Minibinder mutations against a Bacillales BD-FAE-like protein

The binder covered a loop-rich surface of a BD-FAE-like domain-containing protein from Bacillales. A glycine-rich loop bearing a tryptophan ran through this surface, flanked by an acidic loop and a short polar helix, with several histidines nearby. The binder was a helical protein of 70 residues. All structures and effects on binding described here were computed, and experiments might contradict them.

Target sequence: MSDSTSEILLWPEGAPLAKGAERDDCPSITPYLVQANKPVAAVVICPGGGYWLKAPHEGEPIARWLNSIGISAFVLHYRTADADYHYPCPLLDAQRAIRTVRCRAEEWNVDPDRIGILGFSAGGHLAGSIATLANVSFAEGHPLDAIDSLDAKPNALVLGYPVITMGDGSHSGSFDNLLKGQTDPAIRVRFSLERNVDASTPQAFLWHTADDEGVPVTNSLLFAEALTKYGVPYDLHVFRKGAHGLGLAEDDAHVGKWTVVCAQWLQAIGFASIPVTAP

Starting binder sequence: MKTPREKLYDEFFEEYVKELTEEDFRKGEKEEFREYLLSYKDKNYFDYMSELEFKYYFESFFEFFEERKK

Backbone model:
Amino acid sequence: MSDSTSEILLWPEGAPLAKGAERDDCPSITPYLVQANKPVAAVVICPGGGYWLKAPHEGEPIARWLNSIGISAFVLHYRTADADYHYPCPLLDAQRAIRTVRCRAEEWNVDPDRIGILGFSAGGHLAGSIATLANVSFAEGHPLDAIDSLDAKPNALVLGYPVITMGDGSHSGSFDNLLKGQTDPAIRVRFSLERNVDASTPQAFLWHTADDEGVPVTNSLLFAEALTKYGVPYDLHVFRKGAHGLGLAEDDAHVGKWTVVCAQWLQAIGFASIPVTAP
Amino acid sequence: MKTPREKLYDEFFEEYVKELTEEDFRKGEKEEFREYLLSYKDKNYFDYMSELEFKYYFESFFEFFEERKK
């Protein structure tokens, strides 16, 4: 049997607000598990793509990198606008992913107190939303099950070139896809994530490039400023130059070092078990 | 009922590519497809696209192109 990375449906009997039962209607996670004698940390990965798609280079390659430092990973296949899914669906899917990993932690040899969330671009906005709005109910009358009773709050947050703000520097395409048909200013302000940070926000690692033309670096700067205000520990790494959407940035000798500094941060907070740097 | 992705691909196929062979499309229409995606205002789905995202869309459209030429 060669298919060891099969998707696991978040709702085997049908997701909240699903319009059908096709692949695009059925949000899932793909596990990338590390073998270890003790429970390991886990990270749910939210690939970017403007809330329109889920970019493959921000999924599996990230999971494999996390595996290389002893962290189990779950790539989230959240519902997106290319299949006509909008708020609240991506948020429901990400909350369910965290809860599912927590629910099945023993089965997957995961420490349920070391579950992080990671996202890039619009996937960073999704990850940050779960970190700052962890247990806000987005349910619309869907029957609750035992998984829904579990905490959706991640224990750590990792953001690569994230969409954050609805203000100056906003990535309007992401918000149009997420909030199609939502004109209520309160809903739109809610998704300017720098406004949602508080003292309970999980510790965070952010990286960005200073000349990002797609999502201005001010998005990361605003979030970091909010983290500072509330005393939330964080790392912020800004590289001088690099295009939006580089993922691992393997072909950039400078920007690609984000994985080295992020691995060191993950080790410092007790998530990583294997150092990536050896002079 | 067609998804937004299917409608977008149908519109591009009908407007630009249905008269092309696979060889001609692969040679000449990559930048036209990029410009189409970036100009797709009525749906407001795009306002910036990384090179890696574009590569994904182009390959995904090619699979659709094969189906429509049958």
């Amino acid at each position: 049997m060669s298919d060891s990375t099969s998707e696991i449906l978040l709702w085997p009997e049908g997701a909240p607000l699903a319009k059908g039962a096709e692949r695009d209607d059925c949000p899932s996670i793909t596990p990338y598990l590390v073998q270890a004698n003790k429970p390991v940390a886990a990270v749910v990965i939210c690939p970017g793509g403007g809330y329109w798609l889920k970019a493959p280079h921000e999924g599996e390659p990230i999971a494999r990198w996390l595996n290389s430092i002893g962290i189990s990973a779950f790539v989230l296949h959240y519902r997106t606008a290319d299949a006509d899914y909008h708020y609240p669906c991506p948020l429901l899917d990400a909350q369910r992913a965290i809860r599912t990993v927590r629910c099945r932690a023993e089965e997957w040899n995961v420490d349920p107190d070391r579950i992080g969330i990671l996202g890039f671009s619009a996937g960073g906005h999704l990850a940050g939303s779960i970190a700052t709005l962890a247990n806000v109910s987005f349910a619309e009358g869907h029957p609750l099950d035992a998984i829904d009773s579990l905490d959706a709050k991640p224990n750590a947050l990792v953001l690569g070139y994230p969409v954050i703000t609805m203000g100056d520097g906003s990535h309007s395409g992401s918000f149009d896809n997420l909030l199609k048909g939502q004109t209520d200013p309160a809903i739109r302000v809610r998704f300017s994530l720098e406004r949602n940070v508080d003292a309970s926000t999980p510790q965070a690692f952010l990286w960005h490039t200073a000349d990002d033309e797609g999502v201005p670096v001010t998005n990361s700067l605003l979030f970091a400023e909010a983290l500072t205000k509330y005393g939330v520990p964080y790392d912020l790494h800004v590289f001088r130059k690099g295009a939006h959407g580089l993922g691992l940035a393997e072909d950039d000798a400078h920007v690609g070092k984000w994985t080295v500094v992020c691995a060191q941060w993950l080790q410092a907070i007790g998530f990583a078990s294997i150092p990536v740097t050896a002079p | 009922m067609k998804t937004p992705r299917e409608k977008l691909y149908d519109e591009f196929f009908e407007e630009y590519v249905k008269e092309l062979t696979e060889e001609d499309f692969r040679k000449g229409e990559k930048e036209e497809f990029r410009e189409y995606l970036l100009s797709y205002k009525d749906k407001n789905y795009f306002d910036y696209m990384s090179e890696l995202e574009f590569k994904y869309y182009f390959e995904s459209f090619f699979e659709f192109f094969e189906e429509r030429k049958k």

Each design was made from the best one so far, called the reference, and compared with it. The starting binder was the first reference.

1. Y9F with Y56G ranked far lower than the reference. Binder Tyr9, in helix 1, had made no lasting contact with the target, while Tyr56, in helix 5, had rested against target Leu53 and Pro56. The mutations removed a hydroxyl from the first and the whole side chain from the second, and the binder could no longer be placed reliably. Loss of the Tyr56 ring was the likelier cause, although this pair could not establish it.

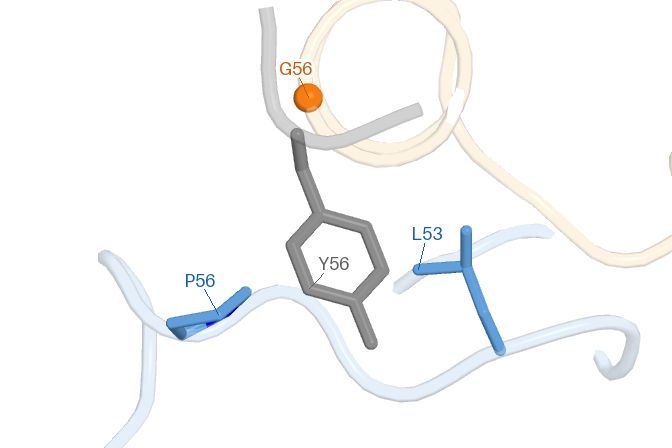
Y56G near target Leu53 and Pro56, with the variant overlaid on the earlier pose (old side chain gray, new orange, target residues blue). Dashes in these pictures mark polar contacts in a single prediction; the text follows the consensus of the predictions, so the two can differ.

2. With F25V, Y48E and K55E, predicted affinity fell sharply. Binder Tyr48, in helix 4, had lain against target Glu213, Gly214 and His244, whereas Phe25 in helix 2 and Lys55 in helix 5 had not engaged the target. No dependable binding mode emerged. Shrinking Phe25 might have loosened the binder's fold, and either new glutamate might have been poorly accommodated, but the effects could not be separated.

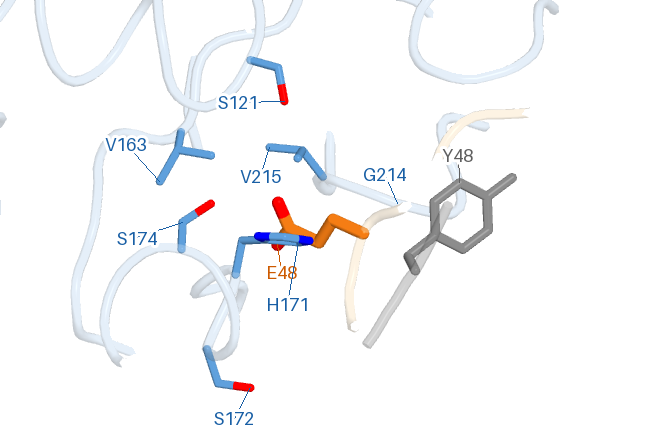
Y48E overlaid on the earlier pose, with target residues including His171, Ser172 and Gly214.

3. R5V, D47N and Y48F together scored far below the reference. Binder Arg5, in helix 1, had formed salt bridges with target Asp24 and Asp82. In helix 4, Asp47 had hydrogen-bonded to target His171, Ser172 and Gly173, and Tyr48 stood to lose only its hydroxyl. The variant's position on the target was uncertain. Removing two well-partnered charges plausibly contributed, though no single mutation could be blamed.

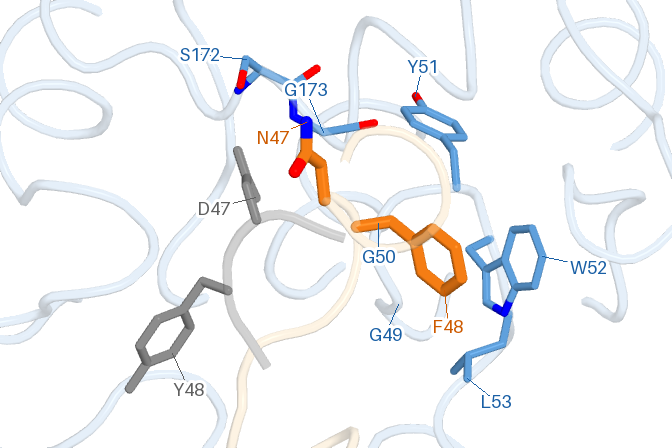
Y48F and D47N overlaid on the earlier pose, with target residues including Trp52, Ser172 and Gly173.

4. Y56G alone greatly reduced predicted binding. Without the binder's tyrosine against target Leu53 and Pro56, the complex again had no reliable arrangement, so this mutation was sufficient to account for design 1. Glycine offers no side chain to cover those nonpolar residues, and its flexibility may also have weakened helix 5.

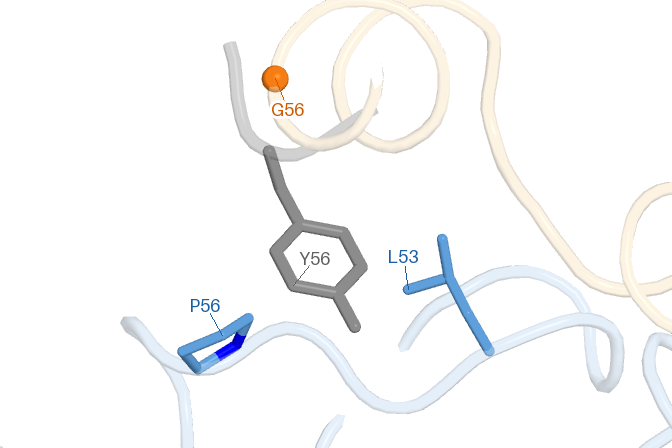
Y56G overlaid on the earlier pose, beside target Leu53 and Pro56.

5. Predicted affinity rose with E6Q, K43F and E66K, and this design became the reference. These binder positions lay in helix 1, the loop before helix 4, and helix 5, and none held a consistent target contact before or after. Elsewhere, binder Asp47 lost its hydrogen bond to target His171, Asn44 lost its packing against target Asp176, and Glu53 came near the like charge of target Glu58. The contacts did not explain the gain.

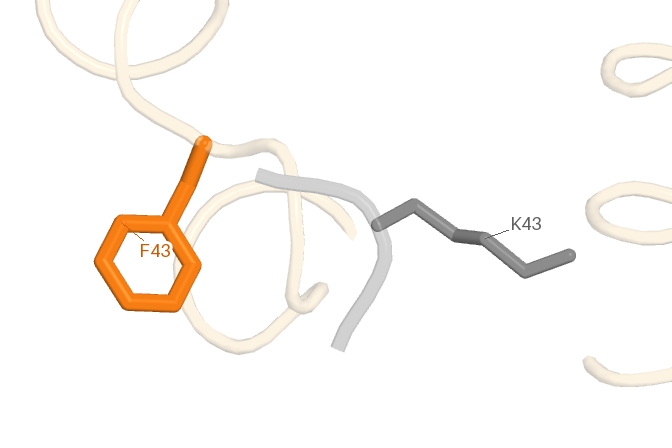
K43F with the old binder overlaid on the new pose, and no target residue near enough to be drawn.

6. L8I scored above the reference and was carried forward. Binder Leu8, in helix 1, had only grazed target Trp52, whereas isoleucine settled against it. The two side chains are the same size, so branching closer to the backbone probably gave a better fit to the indole ring. Binder Tyr48 also exchanged its contact with target Gly214 for one with Gly173 and gained a hydrogen bond to Ser172, which may have helped.

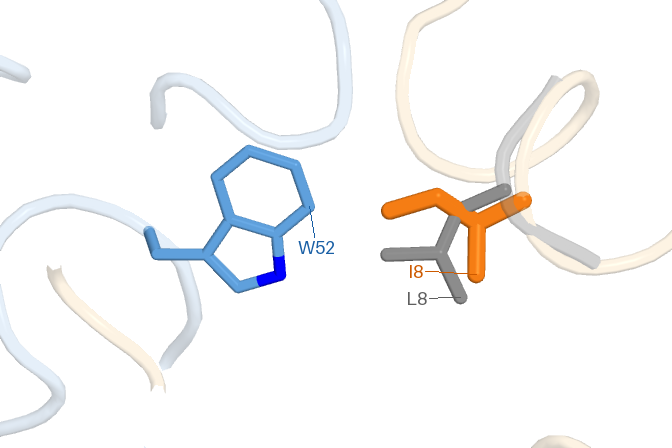
L8I beside target Trp52.

7. P4K ranked much lower than the reference. Binder Pro4, at the start of helix 1, had nestled among target Trp52, Asp82, Ala83 and Asp84. With lysine there, the binder had no convincing placement. Despite the nearby aspartates, this niche seemed to suit a compact, rigid ring better than a long, flexible cation.

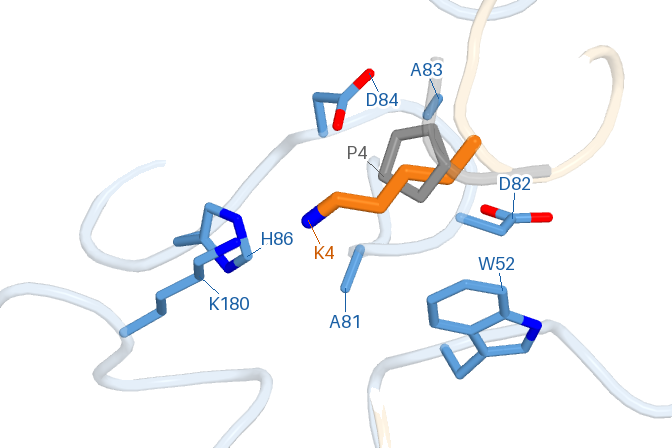
P4K with target Trp52, the Ala81 to Asp84 loop, His86 and Lys180.

8. F46W caused a large fall in predicted affinity. Binder Phe46, in helix 4, had leaned on target Trp52, and tryptophan did the same. However, binder Asn44 lost its hydrogen bond to target Asp176, and Tyr48 slipped from target Ser172 and Gly173 back to Gly214. The larger ring apparently kept its own contact at the cost of displacing its neighbors.

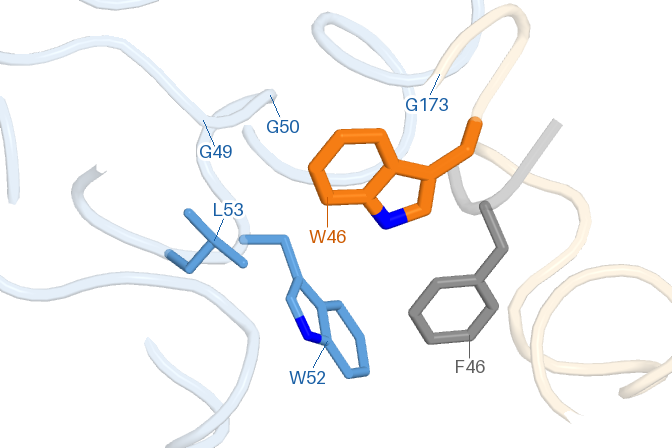
F46W with target Gly49, Gly50, Trp52, Leu53 and Gly173.

9. When P4K was paired with Y48L, predicted binding was reduced. Binder Lys4 still met target Trp52 and Asp84, adding a backbone hydrogen bond to the latter, but it lost Asp82 and Ala83 and approached the positive charge of target Lys180. Binder Leu48 kept the tyrosine's contact with target His171, but lost Gly173 and could not hydrogen-bond to Ser172. Either change could have hurt, and the contacts left unclear why the drop was milder than with P4K alone.

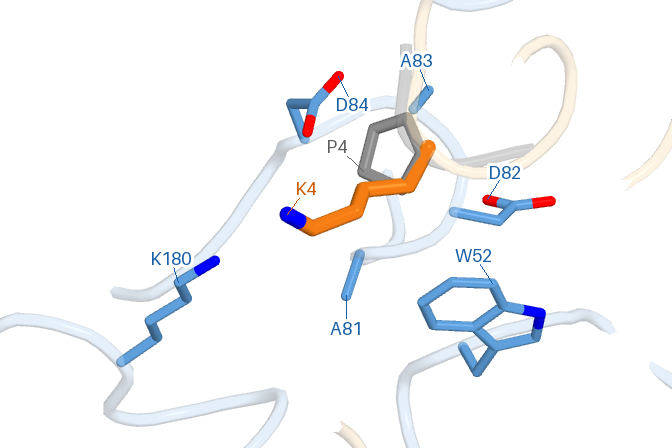
P4K with target Trp52, the Ala81 to Asp84 loop and Lys180.

10. Y56R scored well below the reference, by a wide margin. The arginine in binder helix 5 stayed against target Pro56 and reached His57, but gave up Leu53, while neighboring binder Tyr57 lost its packing against target Trp52. Taken with the glycine result, this suggested that the patch needed a broad, largely nonpolar ring, which a long charged chain could not replace.

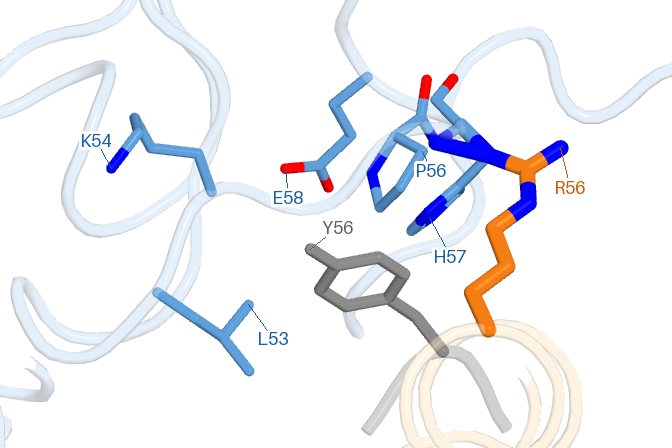
Y56R with target Leu53, Lys54, Pro56, His57 and Glu58.

11. E29A with Y48E improved predicted binding, giving a new reference. Binder position 29, in helix 3, was out of contact with the target in both forms. Glu48 kept the tyrosine's hydrogen bond to target Ser172 and added bonds to His171 and the Gly173 backbone. Binder Tyr45 also gained contact with target His171, and Glu53 with target Gly49. A carboxylate appeared well suited to these hydrogen-bond donors, although E29A may have shared in the gain. Y48E had also been part of design 2, where the companion mutations or the earlier background presumably made the difference.

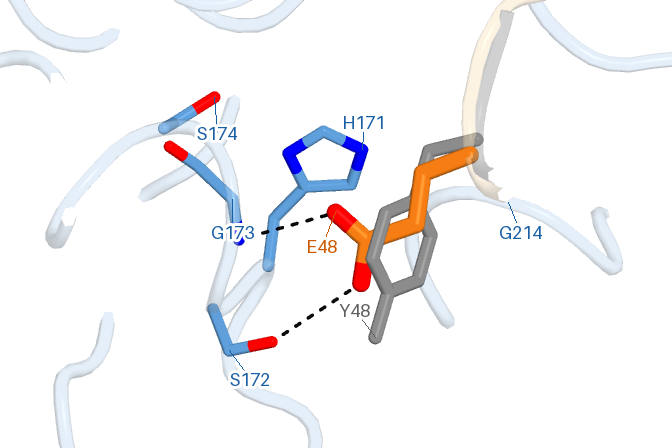
Y48E with target His171, Ser172, Gly173, Ser174 and Gly214.

12. D42E and S50T left predicted binding essentially unchanged, and the reference was retained. Both lay in binder loops. The longer Glu42 formed a salt bridge with target Lys180, which aspartate had only brushed, and Thr50 touched target His244 as serine had. Binder Tyr56 gained contact with target His57, and Glu53 no longer sat close to target Glu58, but the contacts that Tyr45 and Glu53 had gained in design 11 disappeared. These gains and losses may have cancelled.

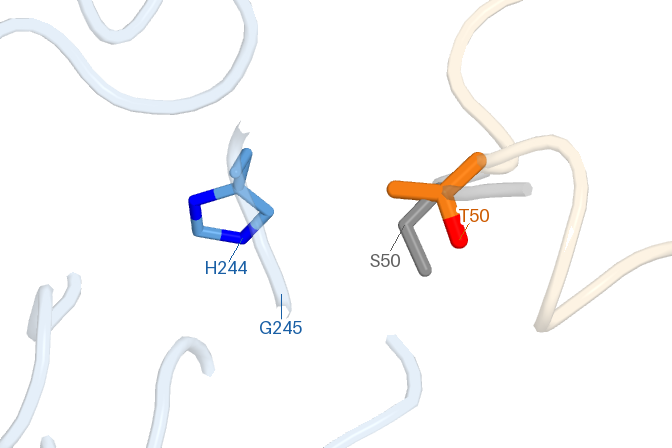
S50T beside target His244 and Gly245.

13. Predicted affinity fell steeply with R5Q, Y45W and F46L. Binder Gln5 kept the backbone hydrogen bond and packing with target Asp82 but, being neutral, lost the salt bridges. In helix 4, Tyr45 had fitted against target Gly49, Gly50, Trp52, His171 and Gly173, hydrogen-bonding to the Gly49 backbone; tryptophan retained only Trp52 and Gly173. The smaller Leu46 no longer held against target Trp52. The binder shifted, drawing Pro4 away from target Asp82 and Ala83. All three mutations lost interactions, so their shares remained unknown.

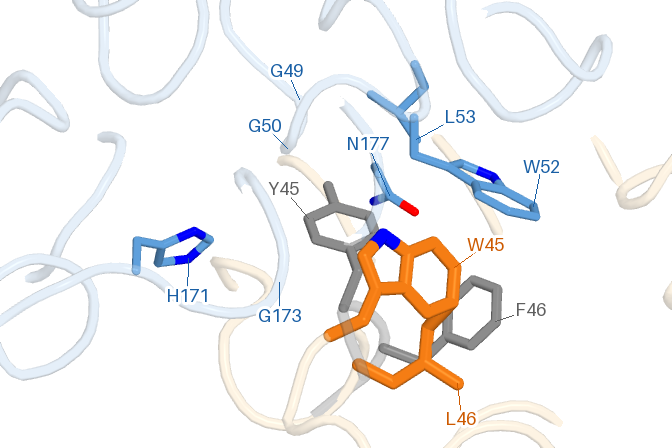
Y45W and F46L with target residues including Gly49, Gly50, Trp52, His171 and Gly173.

14. Y56G with S60A ranked lower than the reference. Both lay in binder helix 5, where position 60 stayed clear of the target throughout. Gly56 lost target Leu53 and Pro56, binder Tyr57 lost its packing against target Trp52, and Glu53 left target Gly49. A new contact between binder Leu52 and target Leu246 evidently did not compensate. The penalty was smaller than in design 4, perhaps because the interface had improved elsewhere or because alanine steadied the helix.

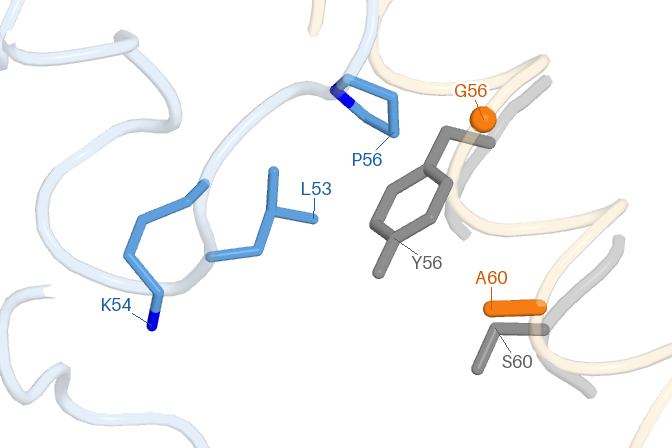
Y56G and S60A with target Leu53, Lys54 and Pro56.

Design 11 was the best overall and ranked far higher than the starting binder, with a confidently predicted interface. It carried E6Q, L8I, E29A, K43F, Y48E and E66K.

Final binder sequence: MKTPRQKIYDEFFEEYVKELTEEDFRKGAKEEFREYLLSYKDFNYFDEMSELEFKYYFESFFEFFKERKK

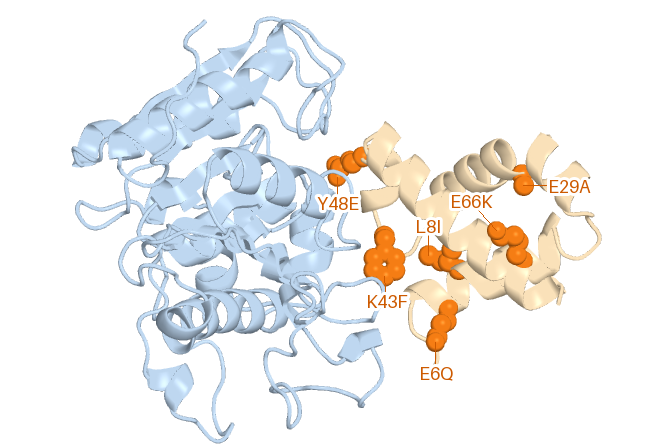
The final complex, with the target pale blue, the binder pale orange and side chains that differ from the start as orange spheres.

The predictions favored a binder that closely surrounded target Trp52. In the final model, binder Pro4, Ile8, Phe43, Tyr45, Phe46 and Tyr57 all touched it. Shape appeared to matter as much as hydrophobicity: a compact proline suited position 4, isoleucine outranked leucine at 8, and phenylalanine outranked tryptophan at 46. Beside this cluster, target Leu53 and Pro56 were best covered by the aromatic ring of binder Tyr56.

At the polar edges, the favored design paired binder Arg5 with target Asp24 and Asp82, the Tyr45 hydroxyl with the target Gly49 backbone, and Glu48 with target His171, Ser172 and Gly173. These three preferences were less certain, since the positions were only mutated in combinations. The predictions argued against lysine at 4, extra bulk at 46, and glycine or arginine at 56, and a design that added a salt bridge to target Lys180 showed no net gain.